The binder covered a surface made of strands, loops and a short stretch of helix on the target, a carboxypeptidase regulatory-like domain-containing protein from Planctomycetaceae. The binder itself was a nanobody of 118 residues. All structures and binding effects described here were computed, and none was measured.

Target sequence: MNSFIRPRLAGAVLLALFISAGCGGKSEDLPETVAVSGVVTYKGNPVPEATIMLYPVQGRKPASGRSDAEGKFTLTTFNKDDGALPGEHQVTVNAFQSTPEGVSMKSSIPTKYSNPSSSPLKVTVSETEPELKLELTD

Starting binder sequence: EVQLVESGGGLVQPGGSLTLSCAASGSLSDFYAMAWYRQAPGKKRELVAGIIGDVVTIYADSVKGRFTISRDNAKNSVYLQMNSLRAEDTAVYYCAVQGYGDDDPEHWGQGTLVTVSS

The predicted pose of the binder on its target:
């Protein structure tokens, strides 16, 4: 009386039909993302022109954004401002000192935030918490 | 100890292109950043381009849109593609690496001369 033992055979037949019928490449095959914005500060001060990267723990495509003069940013993964993949992310932040002589490789924030394998920043991306507060410390 | 060796310098006419290469004798993955600097006669050495990790890049305003920095971790190398070269790009170009927590590069190459002249 256990008809549930045979669901496996039906799935194989359906997969074969889809392979033969619908092999079109469309730009609409992108994974769904969650819109994300945030603010980055260091010692309570906004960090302008910072590059923020979110590396998903599960998934392959990082999200990125750049902060404005007030330390505010939005994230992009596939299409502008579409946010990030849901779930946990390792976060990096990079920002450089500006001089009158031009651009500098001297960091304006602690460089521990620049390494994706050791940065102390982790966030969870979800629809219920669409704004991130990245409060950087020494 | 890492050693850096630049190549690809030479004489080129204005509007031309060159690719500079920097090969490292040690792993580049342990460093915060790799960069290209240049020093023209009578001028201070200046940052041209930097790459932090694999994806974060920085450029001097004078080279934005013309120069591209990249790295190849499998070849333990960093590159500078220079397009639309101008006379003011004439300089000795140096590859450098910078450690975490450092304000300045800790290792430098010997440099490669780029001359842009008609």
């Amino acid at each position: 009386m256990n008809s549930f033992i045979r669901p496996r055979l039906a799935g194989a037949v359906l997969l074969a039909l889809f392979i033969s019928a619908g092999c079109g490449g469309k730009s609409e095959d992108l994974p769904e993302t969650v819109a994300v914005s945030g603010v980055v500060t260091y010692k309570g001060n906004p960090v302008p022109e910072a590059t923020i990267m979110l590396y998903p723990v599960q998934g392959r495509k990082p999200a990125s954004g750049r902060s404005d003069a007030e330390g505010k940013f939005t994230l992009t993964t596939f299409n502008k401002d579409d946010g990030a993949l849901p779930g946990e992310h390792q976060v990096t932040v990079n920002a450089f000192q500006s001089t009158p002589e031009g651009v500098s490789m001297k960091s304006s924030i602690p460089t521990k935030y620049s390494n994706p394998s050791s940065s102390p920043l982790k966030v969870t991306v979800s629809e219920t918490e669409p704004e991130l507060k990245l409060e950087l410390t020494d | 100890e890492v050693q850096l060796v630049e190549s690809g310098g030479g004489l080129v006419q204005p509007g031309g292109s060159l690719t500079l290469s920097c090969a490292a004798s040690g792993s580049l993955s342990d460093f915060y950043a790799m960069a290209w600097y240049r020093q023209a006669p009578g001028k201070k050495r200046e940052l041209v381009a930097g790459i932090i990790g694999d994806v974060v890049t920085i450029y001097a305003d004078s080279v934005k849109g013309r120069f591209t920095i990249s790295r190849d971790n499998a070849k333990n190398s960093v590159y500078l593609q220079m397009n639309s070269l101008r006379a003011e790009d004439t300089a000795v170009y140096y590859c450098a690496v910078q450690g975490y927590g450092d304000d300045d590069p800790e290792h430098w190459g010997q440099g490669t001369l780029v001359t842009v002249s008609s």

Residues were numbered sequentially along each chain, without an antibody numbering scheme. At the start, binder I52 and I58 in CDR2 and framework L47 lay over a largely hydrophobic loop patch formed by target F96, V103, S104 and M105, while binder V56 reached target T51 on a strand. Binder Y32 in CDR1, with Y100 and G101 in CDR3, gathered around target T111 in the helix. Binder D103 formed a salt bridge with target K106.

Trial 1 combined Y32L and V56I. Binder Y32 had rested against target T111 and S114, and V56 against target T51. Relative to the starting design, predicted affinity was greatly lowered. The variant could not be placed reliably on the target. Loss of the aromatic ring or crowding by the larger isoleucine may have been responsible, but the two effects were not separated.

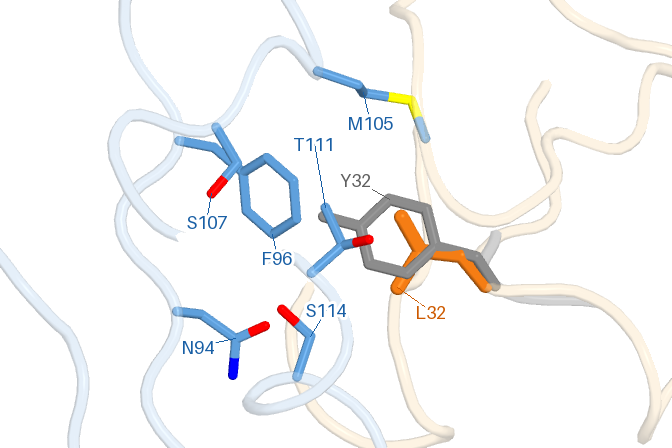
Y32L is shown with target F96, M105, T111 and S114, with the old side chain gray, the new one orange and target residues blue. The close-ups each come from a single predicted structure, whose polar contacts are dashed; some don't hold up in repeat predictions, and the text doesn't count them.

Trial 2 paired I52W with V56S in CDR2, where I52 had contacted target F96 and M105, and V56 target T51. This form of the binder was predicted to grip the target far less tightly. No dependable binding arrangement emerged. Tryptophan may have been too bulky for the space beside the loop, while serine offered less nonpolar surface than valine.

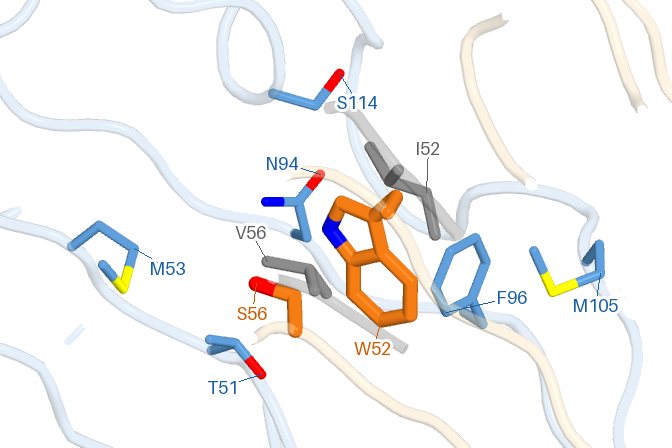
I52W and V56S are shown with target T51, N94, F96 and M105.

Trial 3 introduced D54N and I58Q, also in CDR2. Binder D54 had no stable partner, whereas I58 lay against target F96, V103 and M105. According to the model, the pair likely enhanced binding, and it was carried forward as the running best. Q58 retained target F96 and M105, and N54 remained unengaged. Nearby, binder A60 met target V103, and binder D61 formed a hydrogen bond with target E101, backbone to backbone. These additions or the removal of a negative charge may have helped, although neither edit could be credited alone.

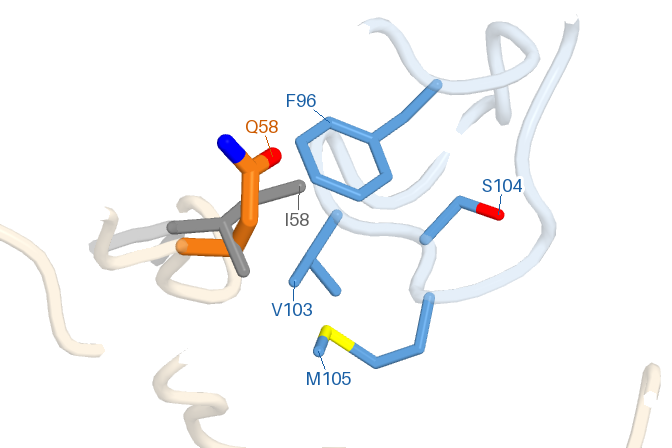
I58Q is shown beside target F96, V103, S104 and M105.

Trial 4 tested I52H and Y59M. Binder I52 had sat against target F96 and M105, while Y59 in CDR2 only grazed target G102 and V103. In short, the predicted result was far worse. The model found no convincing placement for this variant. A polar ring at position 52 may have suited the hydrophobic patch poorly, though the other edit could also have contributed.

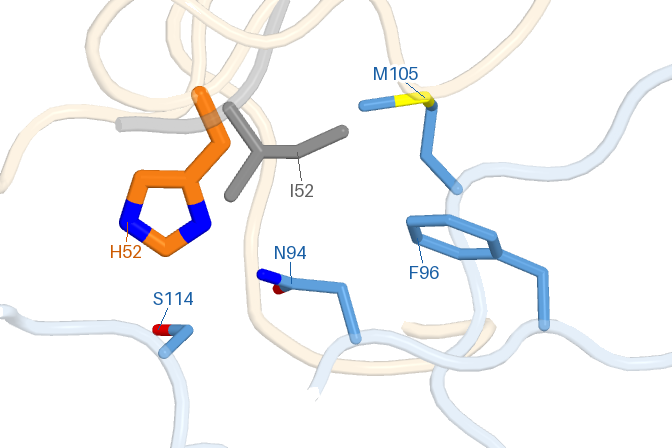
I52H is shown with target N94, F96, M105 and S114, with the variant overlaid on the earlier pose.

Trial 5 made V56S alone. In the running best, this valine now contacted target N94 and F96. When the edit was introduced, modelled binding was greatly weakened. S56 only brushed target T51, G65 and R66, and the contacts of binder Q58 with target M105 and binder A60 with target V103 disappeared. The valine's methyl groups therefore appeared to help seat the surrounding part of CDR2.

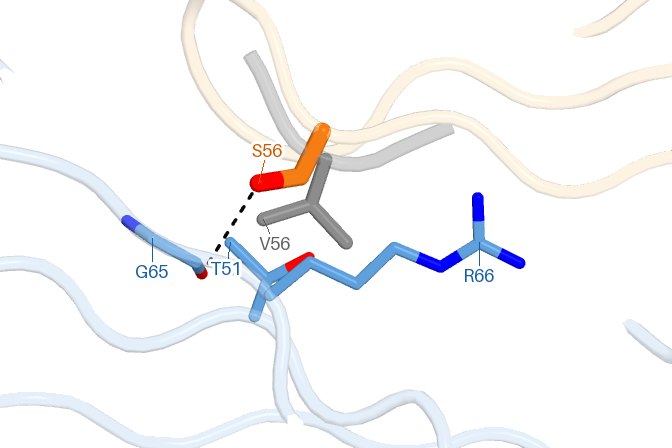
V56S is shown with target T51, G65 and R66, with the old binder overlaid on the new pose.

Trial 6 combined I52Y and Q58W, at two positions that had both touched target F96 and M105. Introducing them into the binder sharply lowered its predicted affinity. The bound arrangement was left uncertain. Aromatic rings often pack well against phenylalanine and methionine, but two large ones probably exceeded the room available here.

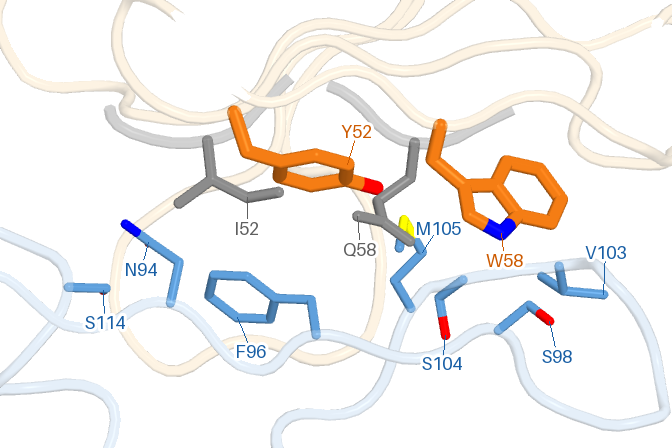
I52Y and Q58W are shown among target N94, F96, V103 and M105.

Trial 7 made Q98I in CDR3, where the glutamine had hydrogen-bonded to the backbone of target M105. Relative to the running best, computed affinity was raised, and the edit was kept. I98 now packed against target M105, suggesting that nonpolar contact with the methionine was worth more than the former hydrogen bond. CDR2 also adjusted: Q58 bonded to the backbone of target S104, I52 reached target N94, and V55 reached target M53. The contacts made by binder A60 and D61 were lost.

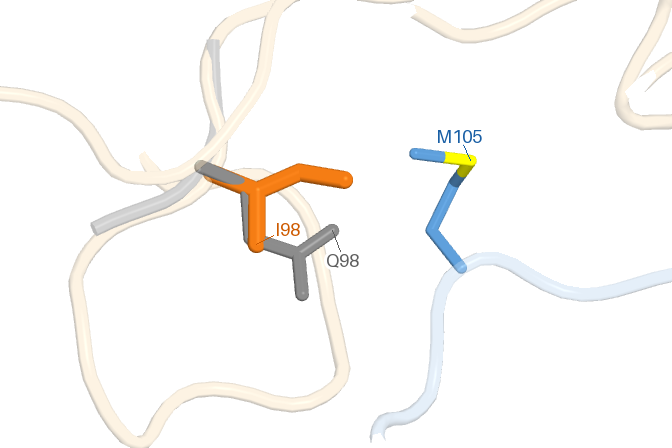
Q98I is shown next to target M105.

Trial 8 paired Y32L with I51L. Binder Y32 had leaned on target T111 and S114, and I51 in CDR2 had made only marginal contact with target M105. The resulting binder was expected to hold the target much less tightly. It had no trustworthy docked position. Both variants containing Y32L thus fared alike, which pointed to a need for the tyrosine without isolating it.

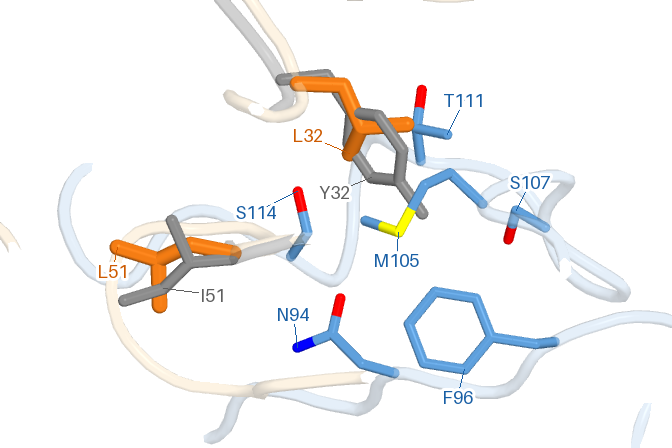
Y32L and I51L are shown with target M105, T111 and S114, with the variant overlaid on the earlier pose.

Trial 9 introduced M34T and I52T. Binder M34 in CDR1 had no persistent target contact, while I52 touched target N94, F96 and M105. The model indicated that the pair likely enhanced binding, and both edits entered the running best. T34 still had no steady partner, and T52 kept only target F96. Binder N54, however, gained hydrogen bonds to target T92, N94 and the backbone of S114. The smaller residue at 52 may have let N54 approach these polar groups, although an indirect effect of M34T remained possible. Binder V55 left target M53, and Y100 lost its hydrogen bond to target N115.

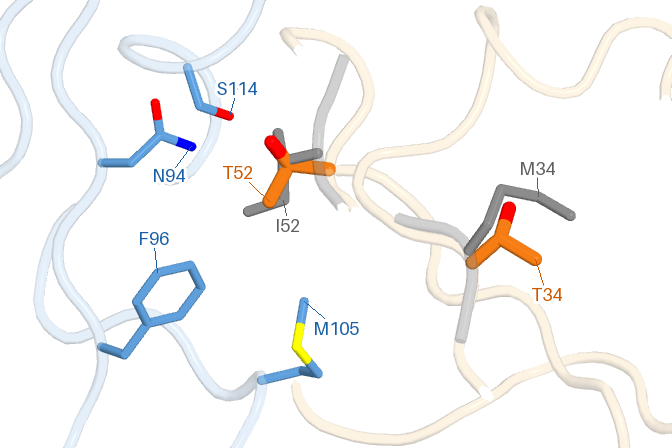
I52T and M34T are shown with target N94, F96, M105 and S114.

Trial 10 tested V56Q and Y100Q. Binder V56 had contacted target T51, N94 and F96, and the Y100 ring had covered target T111 and N115. In a word, the prediction was worse. Q56 kept the same partners, and Q100 hydrogen-bonded to target T111 and the backbone of K112. Although the CDR1 backbone also gained bonds to target N115, binder N54 lost its links to target N94, S114 and P116. The new polar contacts apparently did not repay the loss of these links and of the ring.

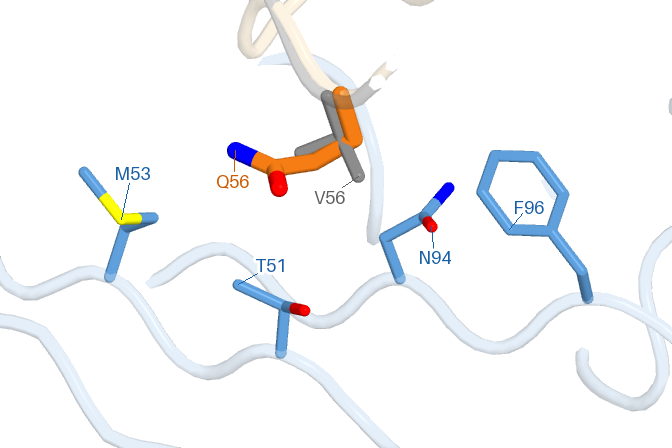
V56Q is shown with target T51, M53, N94 and F96.

Trial 11 made Q58M alone. The glutamine had lain along target F96 and M105 while bonding to the backbone of target S104. With this edit in the running best, predicted binding was severely weakened. M58 touched target F96, V103, S104 and M105 but made no hydrogen bond, and binder L47 lost target V103. Additional hydrophobic contact at 58 seemed a poor substitute for the amide, and may have displaced a neighbour's packing.

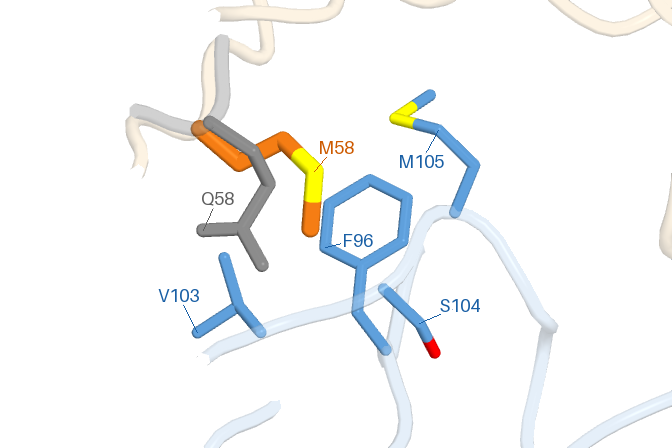
Q58M is shown against target F96, V103, S104 and M105.

Trial 12 combined V56T and Y100T, replacing the valine against target T51, N94 and F96 and the tyrosine against target T111 and N115. Introducing the two threonines lowered the binder's computed affinity. T56 preserved the valine's contacts, but T100 scarcely reached target T111. Despite some new contacts elsewhere, binder G101 lost its bond to target T111, and N54 parted from target S114 and P116. A short side chain at 100 probably gave CDR3 less support on the helix.

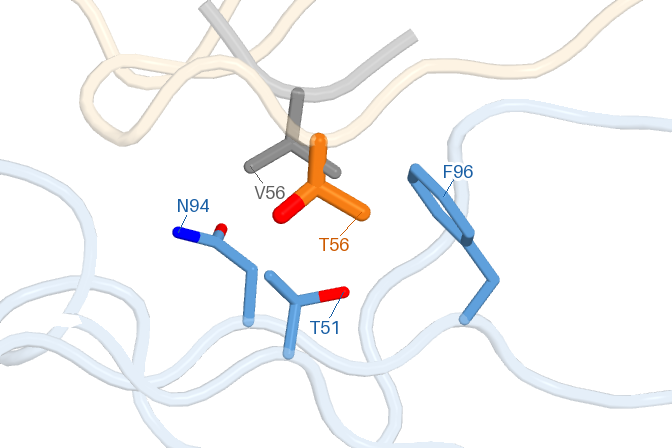
V56T is shown beside target T51, N94 and F96.

Trial 13 introduced V56E and Q58Y. Binder V56 had met target T51, N94 and F96, and Q58 had engaged target F96, S104 and M105. Compared with the running best, expected affinity fell steeply. No reliable complex was obtained. Plausible causes were a partly buried charge at 56 and the exchange of a hydrogen-bonded amide for a bulky ring at 58.

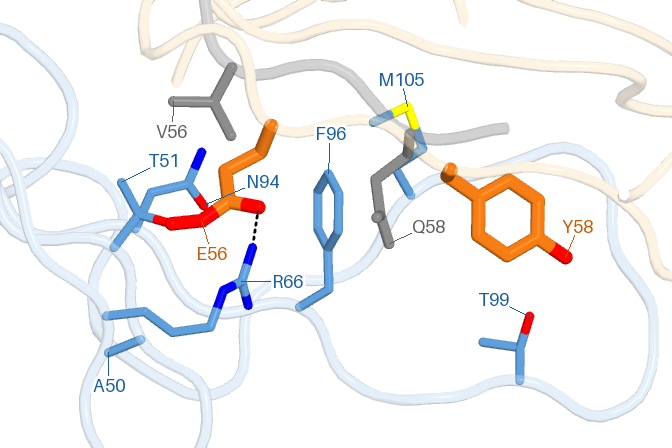
V56E and Q58Y are shown with target T51, R66, N94, F96 and M105.

Trial 14 paired A33V with G101S. Binder A33 in CDR1 had lightly touched target M105, and the G101 backbone had hydrogen-bonded to target T111. This form was modelled as gripping the target less tightly. V33 packed against target M105, but binder I98 lost its contact with that residue and Y32 lost a bond to its backbone. S101 made no lasting contact, and the Y100 backbone bonded to target T111 instead. The valine may simply have competed with existing partners of the methionine, though the loss of glycine could equally have mattered.

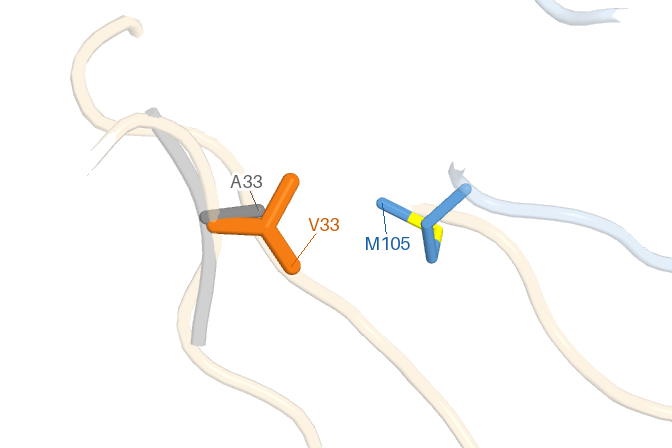
A33V is shown next to target M105.

Trial 15 tested V56Y and Q58T. The valine had rested on target T51, N94 and F96, and the glutamine had spanned target F96, S104 and M105. By the model's account, the pair likely diminished binding by a wide margin. The binder shifted, with Y56 reaching target M53 and hydrogen-bonding to target T92, while T58 touched only target F96 and V103. Binder N54 lost its bonds to target T92 and N94, suggesting that the tyrosine had intruded on its site.

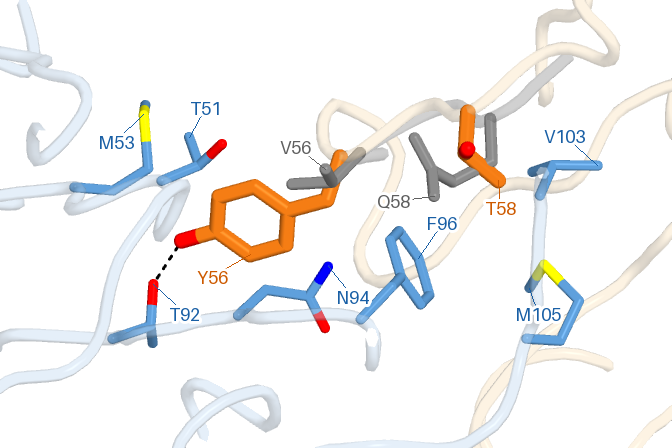
V56Y and Q58T are shown with target M53, T92, N94, F96 and V103.

Trial 16 combined G50A and G101V. Binder G50 in CDR2 had just skimmed target M105, and G101 had bonded through its backbone to target T111. Put briefly, the computed outcome was much worse. The binder's position could not be established, so no contacts explained the result. Either site may have required the small size or backbone freedom of glycine.

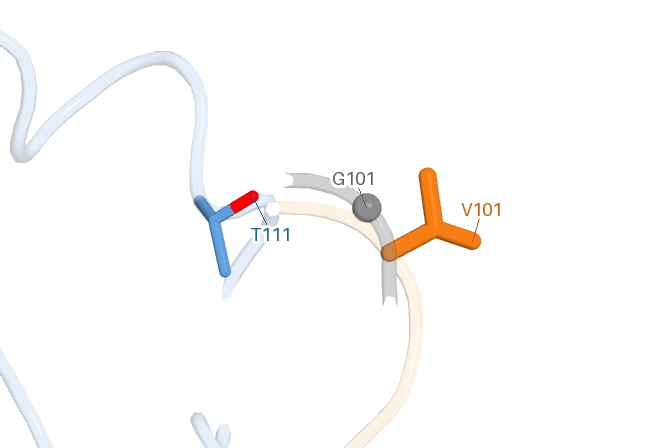
G101V is shown near target T111, with the variant overlaid on the earlier pose.

Trial 17 made Y100N alone, replacing the ring that lay on target T111 and N115. When it was introduced into the running best, predicted binding was weakened. N100 had no stable target contact, and the backbone of binder G101 exchanged its bond to target T111 for one to the backbone of target S107. Together with the glutamine and threonine variants, this suggested that smaller polar side chains could not replace the tyrosine's broad packing surface.

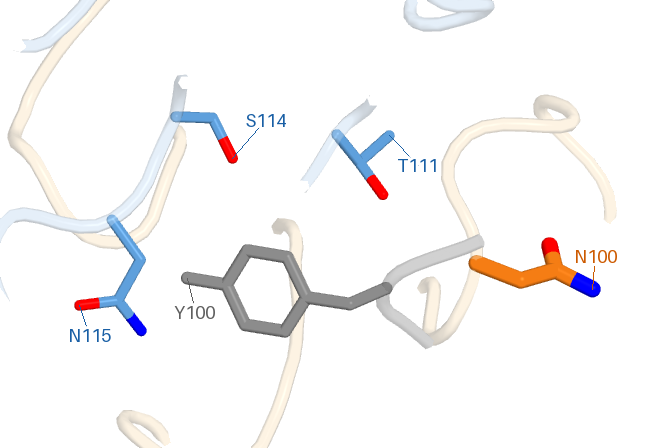
Y100N is shown with target T111, S114 and N115.

Trial 18 introduced Q58I and G101F. Binder Q58 had contacted target F96 and M105 and bonded to the backbone of S104, while G101 had bonded to target T111. These edits greatly lowered the binder's predicted affinity. I58 recovered the starting contacts with target F96, V103 and M105 but lacked the hydrogen bond. F101 found no steady partner, and the binder's Y100 backbone took over the bond to target T111. Both edits may have contributed, given the earlier results at these positions.

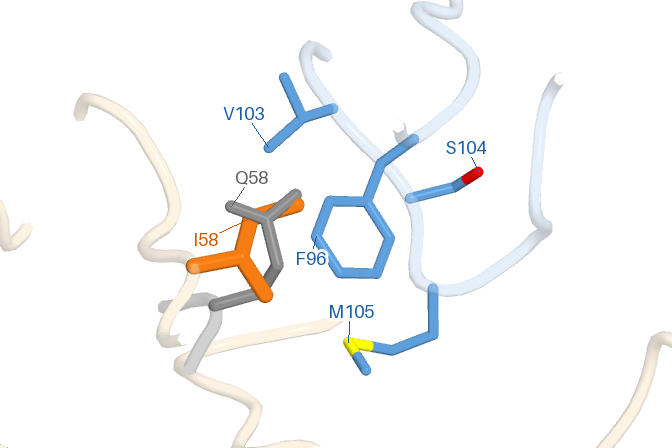
Q58I is shown with target F96, V103, S104 and M105.

The best design overall came from trial 9 and carried M34T, I52T, D54N, I58Q and Q98I. It was predicted to bind far better than the starting design, and its interface was modelled with confidence.

Final binder sequence: EVQLVESGGGLVQPGGSLTLSCAASGSLSDFYATAWYRQAPGKKRELVAGITGNVVTQYADSVKGRFTISRDNAKNSVYLQMNSLRAEDTAVYYCAVIGYGDDDPEHWGQGTLVTVSS

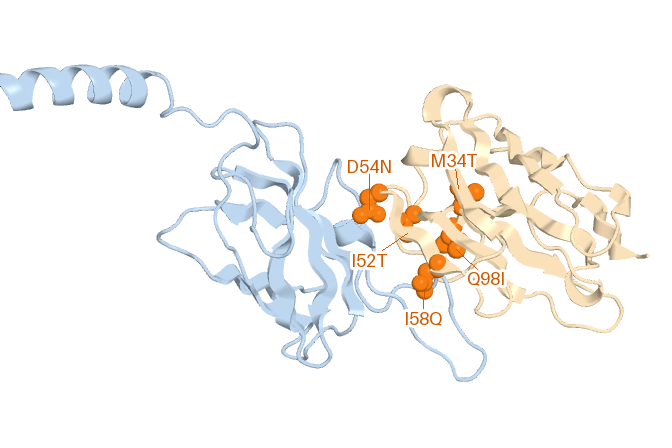
The whole final complex is shown with the target pale blue, the binder pale orange and the side chains that differ from the start as orange spheres.

The predictions favored compact packing around target F96 and M105, bordered by well-placed hydrogen bonds. On the binder, this meant isoleucine at 98 against target M105, valine at 56 against target T51, N94 and F96, and a small residue such as threonine at 52. Amides suited two positions: Q58 combined packing with a bond to the backbone of target S104, and N54 linked target T92, N94 and S114. At the helix around target T111, the predictions favored keeping binder Y32, Y100 and G101. Binder L47 and D103 also made contacts but were never varied.

Single edits gave the clearest guidance, supporting isoleucine at binder position 98 and arguing against serine at 56, methionine at 58 and asparagine at 100. Paired edits suggested, less firmly, avoiding rings at 52, 56 and 58, a negative charge at 56, leucine at 32 and replacement of the glycines at 50 and 101. Added bulk or extra contacts generally brought no predicted benefit when they disturbed the hydrogen bonds of binder N54 and Q58 or the packing around target M105.